# Mutating a nanobody against a Kangiella Roadblock/LAMTOR2 protein

The target is a Roadblock/LAMTOR2 domain-containing protein from Kangiella, or possibly one domain of it. Its site spans the N-terminal residues, the adjoining helix, and a nearby loop and strand, mixing hydrophobic and charged side chains.

Target sequence: MNKQHLENTFDVFINKYFDLEMISLCTADGFGILHKSKGKSDVELDRLSAITSSLVSLGDASSNQVIGGALNSTIVETDNGNLLIKKITMADKPLVLSIVTSKKMLLGEANYLIGQCEKRLSASF

Starting nanobody (VHH): QVQLQESGGGLVQPGGSLRLSCAASGRTPSPYGRSWFRQAPGKEREFVAVALWTPDLEFYADSVQGRFTVSRDDAKNTVYLQMNSLKPEDTAVYYCAIARGHILGKPPGYWGQGTQVTVSA

A model of the two together, with the target as the first chain:
Amino acid sequence: MNKQHLENTFDVFINKYFDLEMISLCTADGFGILHKSKGKSDVELDRLSAITSSLVSLGDASSNQVIGGALNSTIVETDNGNLLIKKITMADKPLVLSIVTSKKMLLGEANYLIGQCEKRLSASF
Amino acid sequence: QVQLQESGGGLVQPGGSLRLSCAASGRTPSPYGRSWFRQAPGKEREFVAVALWTPDLEFYADSVQGRFTVSRDDAKNTVYLQMNSLKPEDTAVYYCAIARGHILGKPPGYWGQGTQVTVSA
Repeated sequence: MNKQHLENTFDVFINKYFDLEMISLCTADGFGILHKSKGKSDVELDRLSAITSSLVSLGDASSNQVIGGALNSTIVETDNGNLLIKKITMADKPLVLSIVTSKKMLLGEANYLIGQCEKRLSASF
Repeated sequence: QVQLQESGGGLVQPGGSLRLSCAASGRTPSPYGRSWFRQAPGKEREFVAVALWTPDLEFYADSVQGRFTVSRDDAKNTVYLQMNSLKPEDTAVYYCAIARGHILGKPPGYWGQGTQVTVSA
């Protein structure tokens, strides 16, 4: 996988969308690959990778036990913004893409945005 | 305390190949990844490749994509860099390193002493 393509993709999105506060890529185990943010510290970003792993694990368990399907995404909507976590495939590898948005971005916009980010990441050859 | 030892550097003609090795000994730190960096004369040390702990997950710099392959042998606690189609601009000291935190955005925490690779006609 290409490092500069990943970095350039994240830079394009974080700079284009005012209400996009953070983009993160990590392994399903919670190990961070790349984080880009507007003002969050590296400690906060590393903490998010661990939290993301926990949310995906619980989401998988809930999906399998309650609904009968594989988890695609998890959404945490709050009074101050949204955290969206999406399981993706990049070069045939399972990864986890996450975004944090401000309250001003509607959930539908945020969900579309994370899908567009995944599409651009996967288009690199 | 981890110790990293590179080997396999040398002089090679353009278009040639080399395989670098990096053995780790001592207390093995976080399972984030094993990486290669290089430093050409008068330049800053630059990222080359990383093999993540997750199997078959590797990242490469633009300049080496398709020519270099990073791999690891966990039983030997060793990472490799297979360098093919070598060019004069690949001339550098190659360092192995152990990455921590988010791997592509942070400098590594542990470095080897480096091995010289020279690509010259």

All structures and binding outcomes here are computed, and none has been measured experimentally. Numbering runs sequentially along each chain, without an antibody scheme. Every mutation is in the nanobody, and each candidate is compared with the parent, the best design so far.

## K106S

In CDR3, K106 rests against target D42. What does a short, neutral serine do here?

Prediction: Computed binding is essentially unchanged, so the parent stays. S106 has no steady contact, and nanobody Y32 leaves target F31. The lysine's contact seems dispensable in this design.

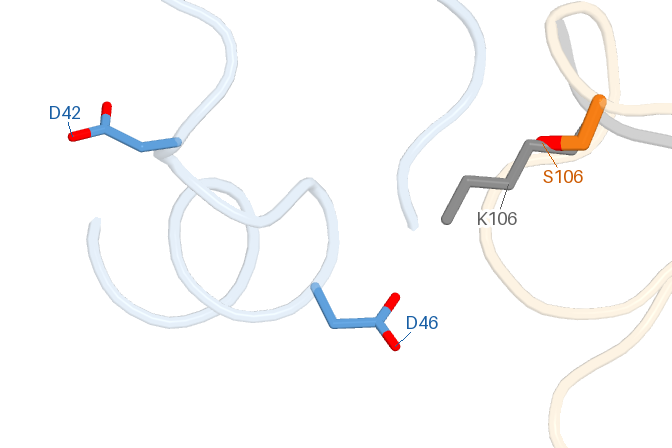
K106S beside target D42 and D46, with the old side chain gray, the new one orange and target residues blue. Only one of the repeated predictions is pictured each time, with dashes for its possible hydrogen bonds; a bond that most other predictions lack is treated as absent in the text.

## P31I

CDR1's P31 makes no steady target contact. How does isoleucine fare?

Prediction: The modelled interface deteriorates, and the mutation is dropped. I31 reaches target F31, but nanobody Y32 loses that ring and I103 loses its backbone hydrogen bond to target I33. Proline's rigidity may help position the loops.

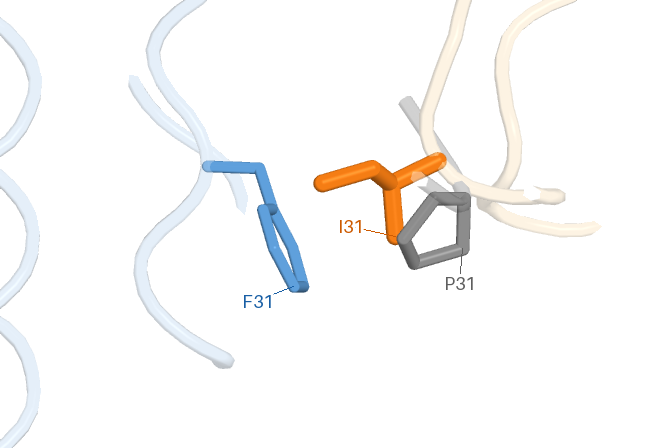
P31I beside target F31.

## L57V and E58W

In CDR2, L57 lies against target M1 and K93, while E58 shares a backbone hydrogen bond with M1. What follows from shrinking one and enlarging the other?

Prediction: Computed binding goes down, so the parent stays. Both positions keep those contacts. Nanobody P55 gains target T27, P94 and L95, while nanobody F59 loses target L6, suggesting that CDR2 settles into a poorer fit.

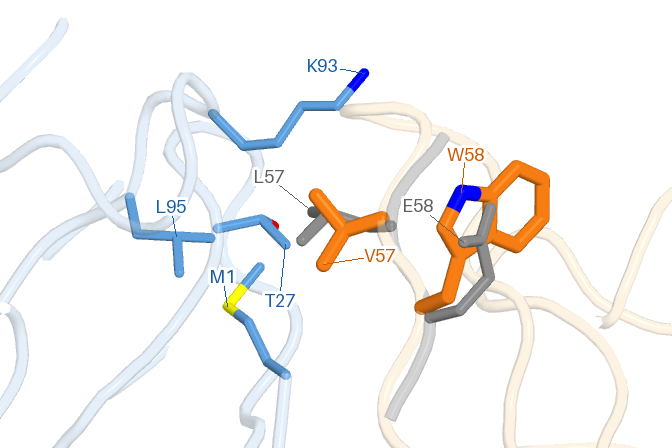
L57V and E58W with target M1, T27, K93 and L95.

## Y32R, H102T and I103V

Y32 in CDR1 touches target F31. In CDR3, H102 touches target H35, and I103 bonds backbone to backbone with target I33. How does this trio compare?

Prediction: The modelled interface improves, making this the new parent. R32 keeps target F31 and forms a salt bridge with D29. T102 lies along target G32 through H35, hydrogen-bonding to H35. V103 packs against target F31 and I33, its backbone bond moving to G32. Nanobody K106 loses target D42. Charge pairing and a closer fit of small residues along the strand may both help, but their shares cannot be separated.

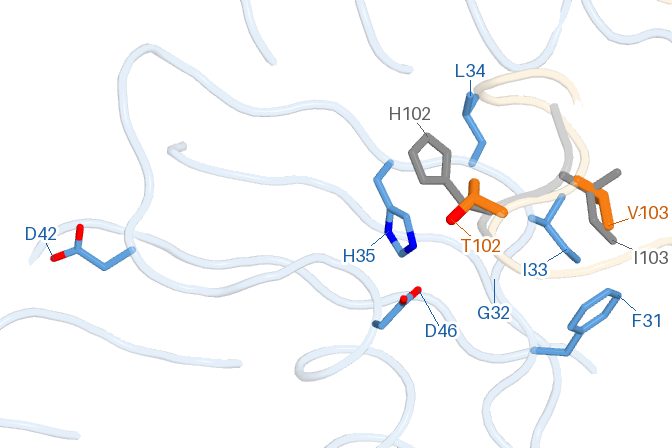
H102T and I103V with target F31 through H35, D42 and D46.

## F59Y and L104F

CDR2's F59 contacts target M1, L6 and I33. CDR3's L104 contacts target K3 and I33, with a backbone bond to I33. Is there room for larger side chains?

Prediction: By the model, this candidate is far less likely to bind, and it is discarded. No reliable pose emerges. The added hydroxyl or ring may disturb the packing around target I33.

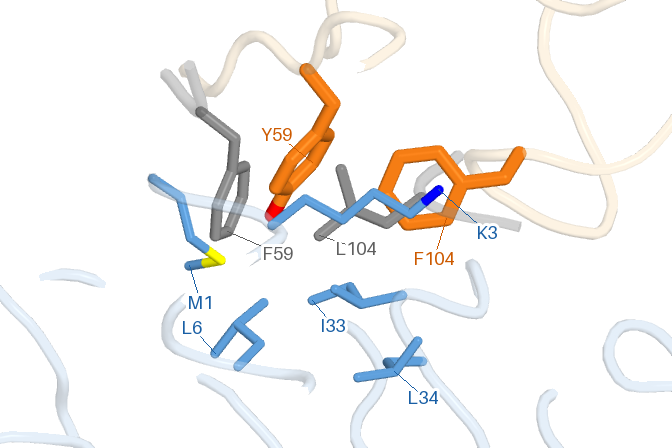
F59Y and L104F with target M1, K3, L6, I33 and L34.

## L57Y and T102I

L57 now touches target M1, K93 and L95, and T102 hydrogen-bonds to target H35. What do tyrosine and isoleucine bring?

Prediction: Computed binding drops sharply, with no dependable placement, and the parent stays. Isoleucine lacks threonine's hydrogen-bonding hydroxyl, and tyrosine may be too bulky. Either could be responsible.

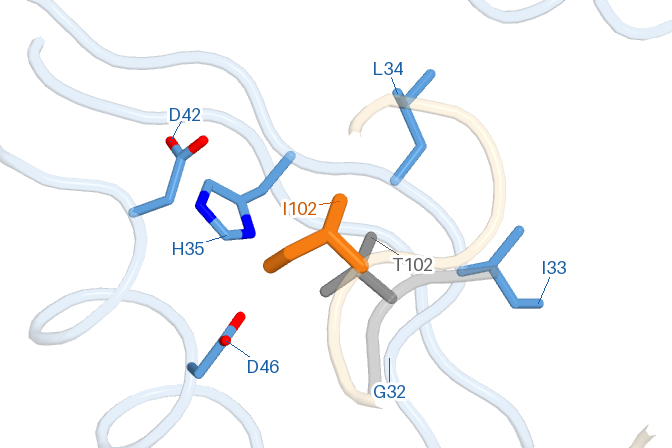
T102I with target G32 through H35, D42 and D46.

## R32L and L52A

R32 pairs with target D29 and touches F31, while CDR2's L52 meets target F31 and I33. How do leucine and alanine compare?

Prediction: The modelled interface deteriorates greatly, and neither mutation is kept. The model cannot settle on a complex. Removing a charge and hydrophobic bulk together may leave too little to grip this patch.

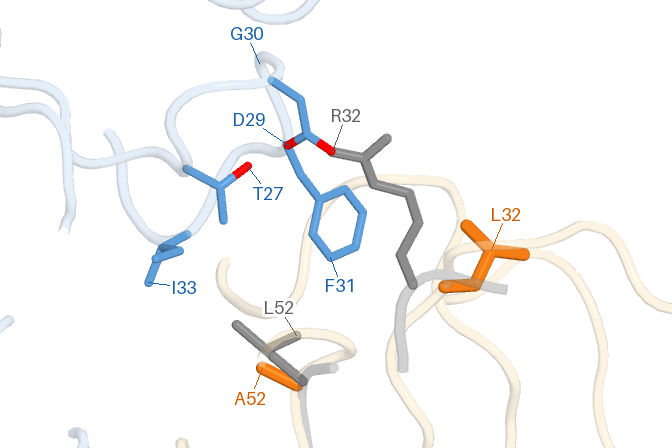
R32L and L52A, laid onto the parent's pose, near target D29, F31 and I33.

## G101T and L104R

CDR3's G101 grazes target F31, G32 and D46, and L104 sits against target K3 and I33. What happens with threonine and arginine?

Prediction: Computed binding falls steeply, leaving the pose uncertain and the parent in place. Arginine would put positive charge near target K3, while threonine could restrict a bend that glycine allows.

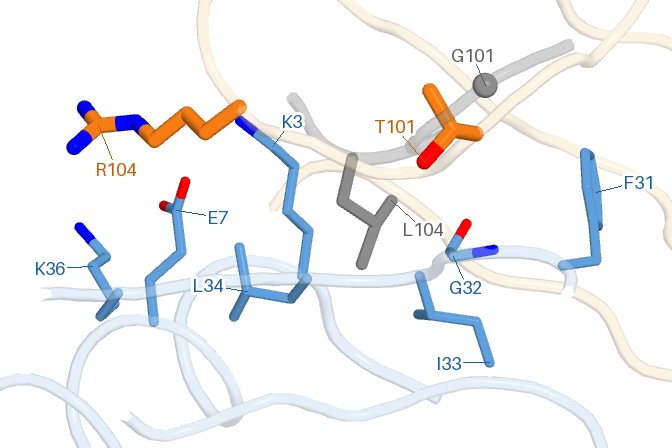
G101T and L104R, laid onto the parent's pose, near target K3, F31, G32 and I33.

## R32K and G101D

Lysine keeps the charge with which R32 meets target D29, and aspartate adds one where G101 skirts target D46. What is the combined effect?

Prediction: This candidate is much less likely to bind, by the model, and is set aside. It has no trustworthy pose. D101 might repel target D46 or strain the loop, and lysine's own effect is unresolved.

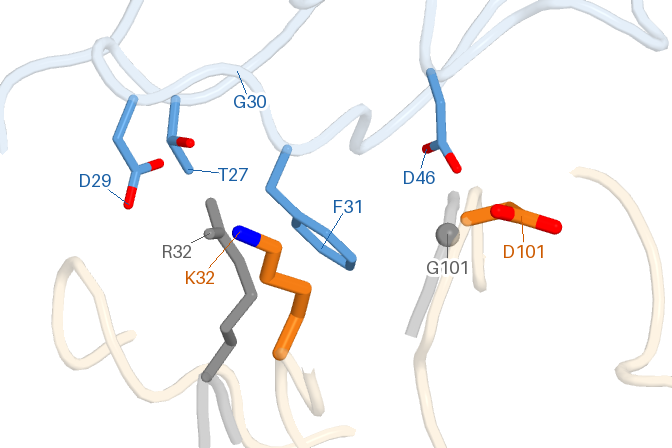
R32K and G101D with target D29, F31 and D46.

## L52R and G101A

L52 lies against target F31 and I33, and G101 lightly brushes F31, G32 and D46. How do arginine and alanine fare?

Prediction: Computed binding goes far down, without a convincing complex, so the parent stays. Arginine plausibly suits this hydrophobic spot poorly. Position 101 may also need glycine, though every replacement has come with another mutation.

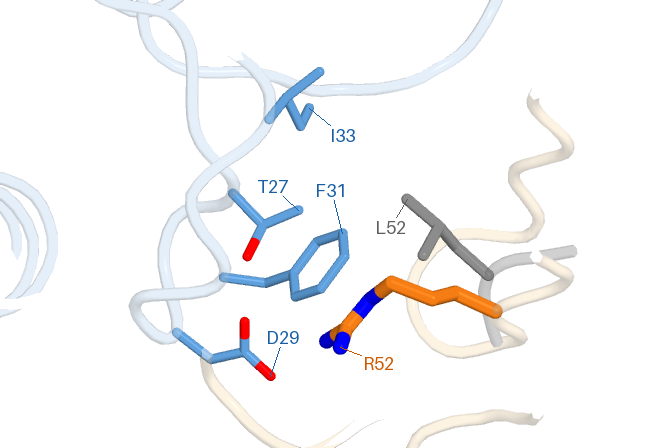
L52R with target T27, D29, F31 and I33.

## A99S

CDR3's A99 touches target F31. What does adding a hydroxyl do?

Prediction: Computed binding goes up, and this becomes the parent. S99 has no steady target contact, so the contacts do not explain the gain.

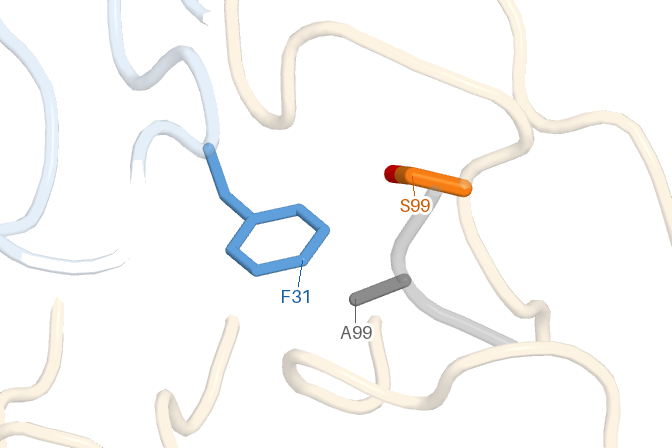
A99S beside target F31.

## T54S and P55I

In CDR2, T54 only brushes target T27 and D29, while P55 contacts target T27, K93, P94 and L95. What follows from serine and isoleucine?

Prediction: The modelled interface improves, and both mutations join the parent. S54 packs against target F31, while I55 keeps only T27. A smaller side chain and release from proline's constraint may let the loop sit better.

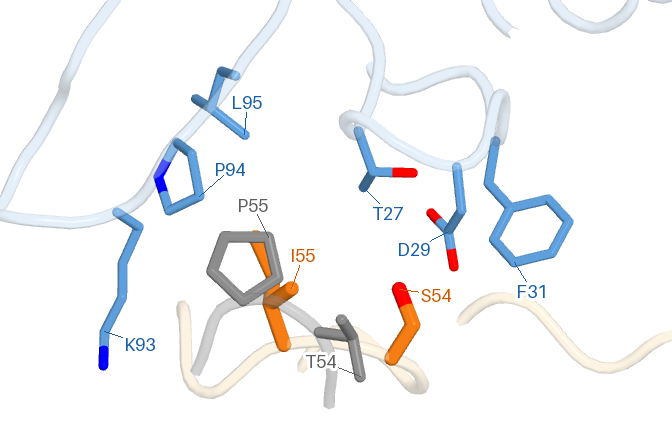
T54S and P55I with target T27, D29, F31 and K93 through L95.

## R32P, L57V and G105E

R32 now touches target F31 without its salt bridge. L57 contacts target M1, K93 and L95, and CDR3's G105 grazes target E7 and L34. How does this combination compare?

Prediction: By the model, the candidate is less likely to bind, so it is dropped. P32 keeps target F31, V57 loses L95, and E105 packs against L34 and H35. Valine may be too short, consistent with the earlier L57V candidate, though neither isolates it.

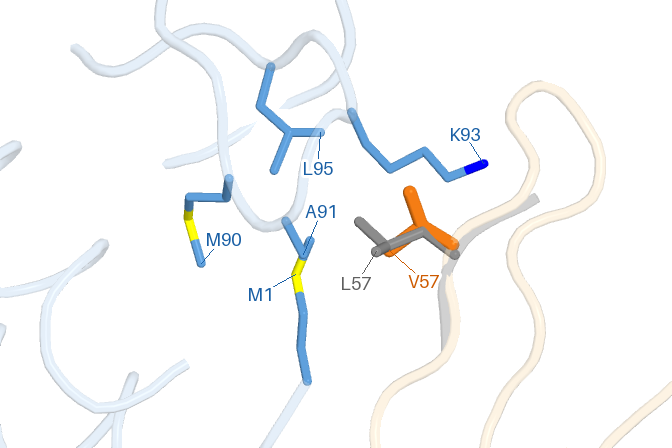
L57V with target M1, K93 and L95.

## L52V, W53A and R100L

L52 touches target I33, while W53 in CDR2 and R100 in CDR3 lack steady contacts. What do three smaller side chains do?

Prediction: Computed binding holds about level, and the parent stays. V52 only grazes target T27, A53 meets F31, and L100 remains out of steady contact. The new contact may offset the lost one.

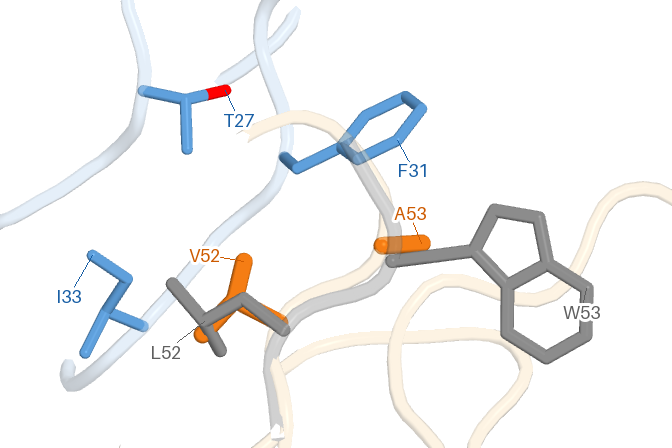
L52V and W53A with target T27, F31 and I33.

## R32F, S54V and I55M

R32 and S54 both touch target F31, and I55 touches target T27. What comes of phenylalanine, valine and methionine?

Prediction: The modelled interface deteriorates severely, and the candidate is discarded. All three positions keep their partners, and M55 adds target P94 and L95, so lost contacts are no explanation. The surroundings of target F31, which include the acidic D29, may favor some polarity.

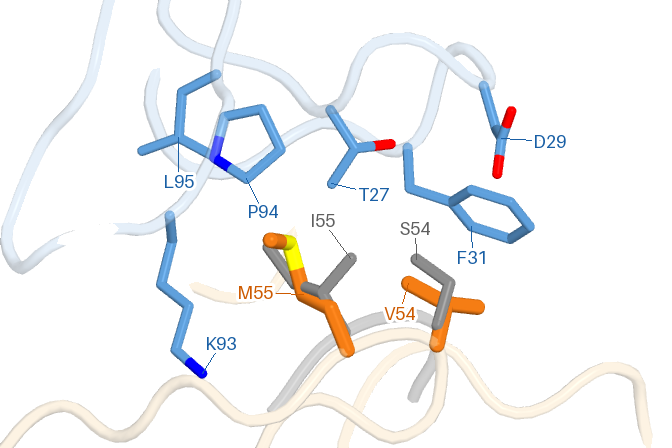
S54V and I55M with target T27, D29, F31, P94 and L95.

## E58L, F59M and L104N

E58 bonds to the backbone of target M1, F59 contacts target M1, L6 and I33, and L104 contacts target K3, I33 and L34. How do these replacements fare?

Prediction: Computed binding plunges, no credible pose appears, and the parent stays. Losing the ring at 59 and making 104 polar probably weakens the packing around target I33.

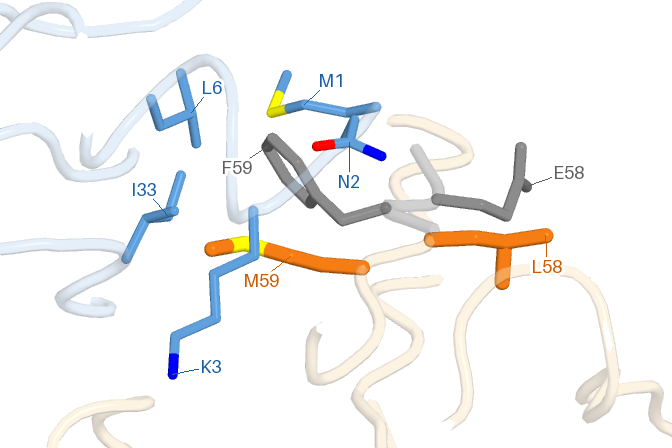
E58L and F59M with target M1, N2, K3, L6 and I33.

## The resulting design

The best design carries Y32R, T54S, P55I, A99S, H102T and I103V. Its modelled interface is confident, and its computed binding is far above that of the start.

Final sequence: QVQLQESGGGLVQPGGSLRLSCAASGRTPSPRGRSWFRQAPGKEREFVAVALWSIDLEFYADSVQGRFTVSRDDAKNTVYLQMNSLKPEDTAVYYCAISRGTVLGKPPGYWGQGTQVTVSA

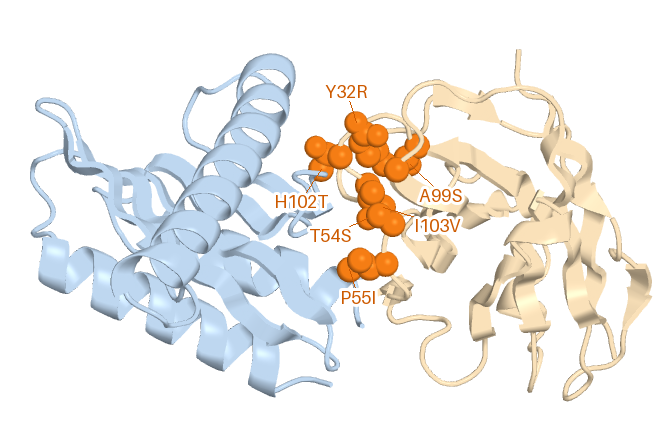
The final complex, with the target pale blue, the nanobody pale orange and mutated side chains as orange spheres.

## What this target wants

The predictions favor backbone pairing in two places: nanobody E58 and Y60 with the target's M1 to K3 stretch, and nanobody V103 and L104 with target G32 and I33. Framework F47 adds packing against target K3, and D62 hydrogen-bonds to target N2 and Q4.

Hydrophobic F59 and L104 cover target I33, while L57 reaches target M1, K93 and L95. Small, polar T102 hydrogen-bonds to target H35 and D46, and nanobody K106 ends up paired with D46. Around target F31 and T27, the favored nanobody combination is R32, S54 and I55, with serine also preferred at 99.

The predictions argue against replacing nanobody P31, L57, F59, G101 or L104, and against hydrophobic replacements at 32 and 54. Only the results for P31I, A99S and K106S isolate single mutations, so the other preferences remain tentative.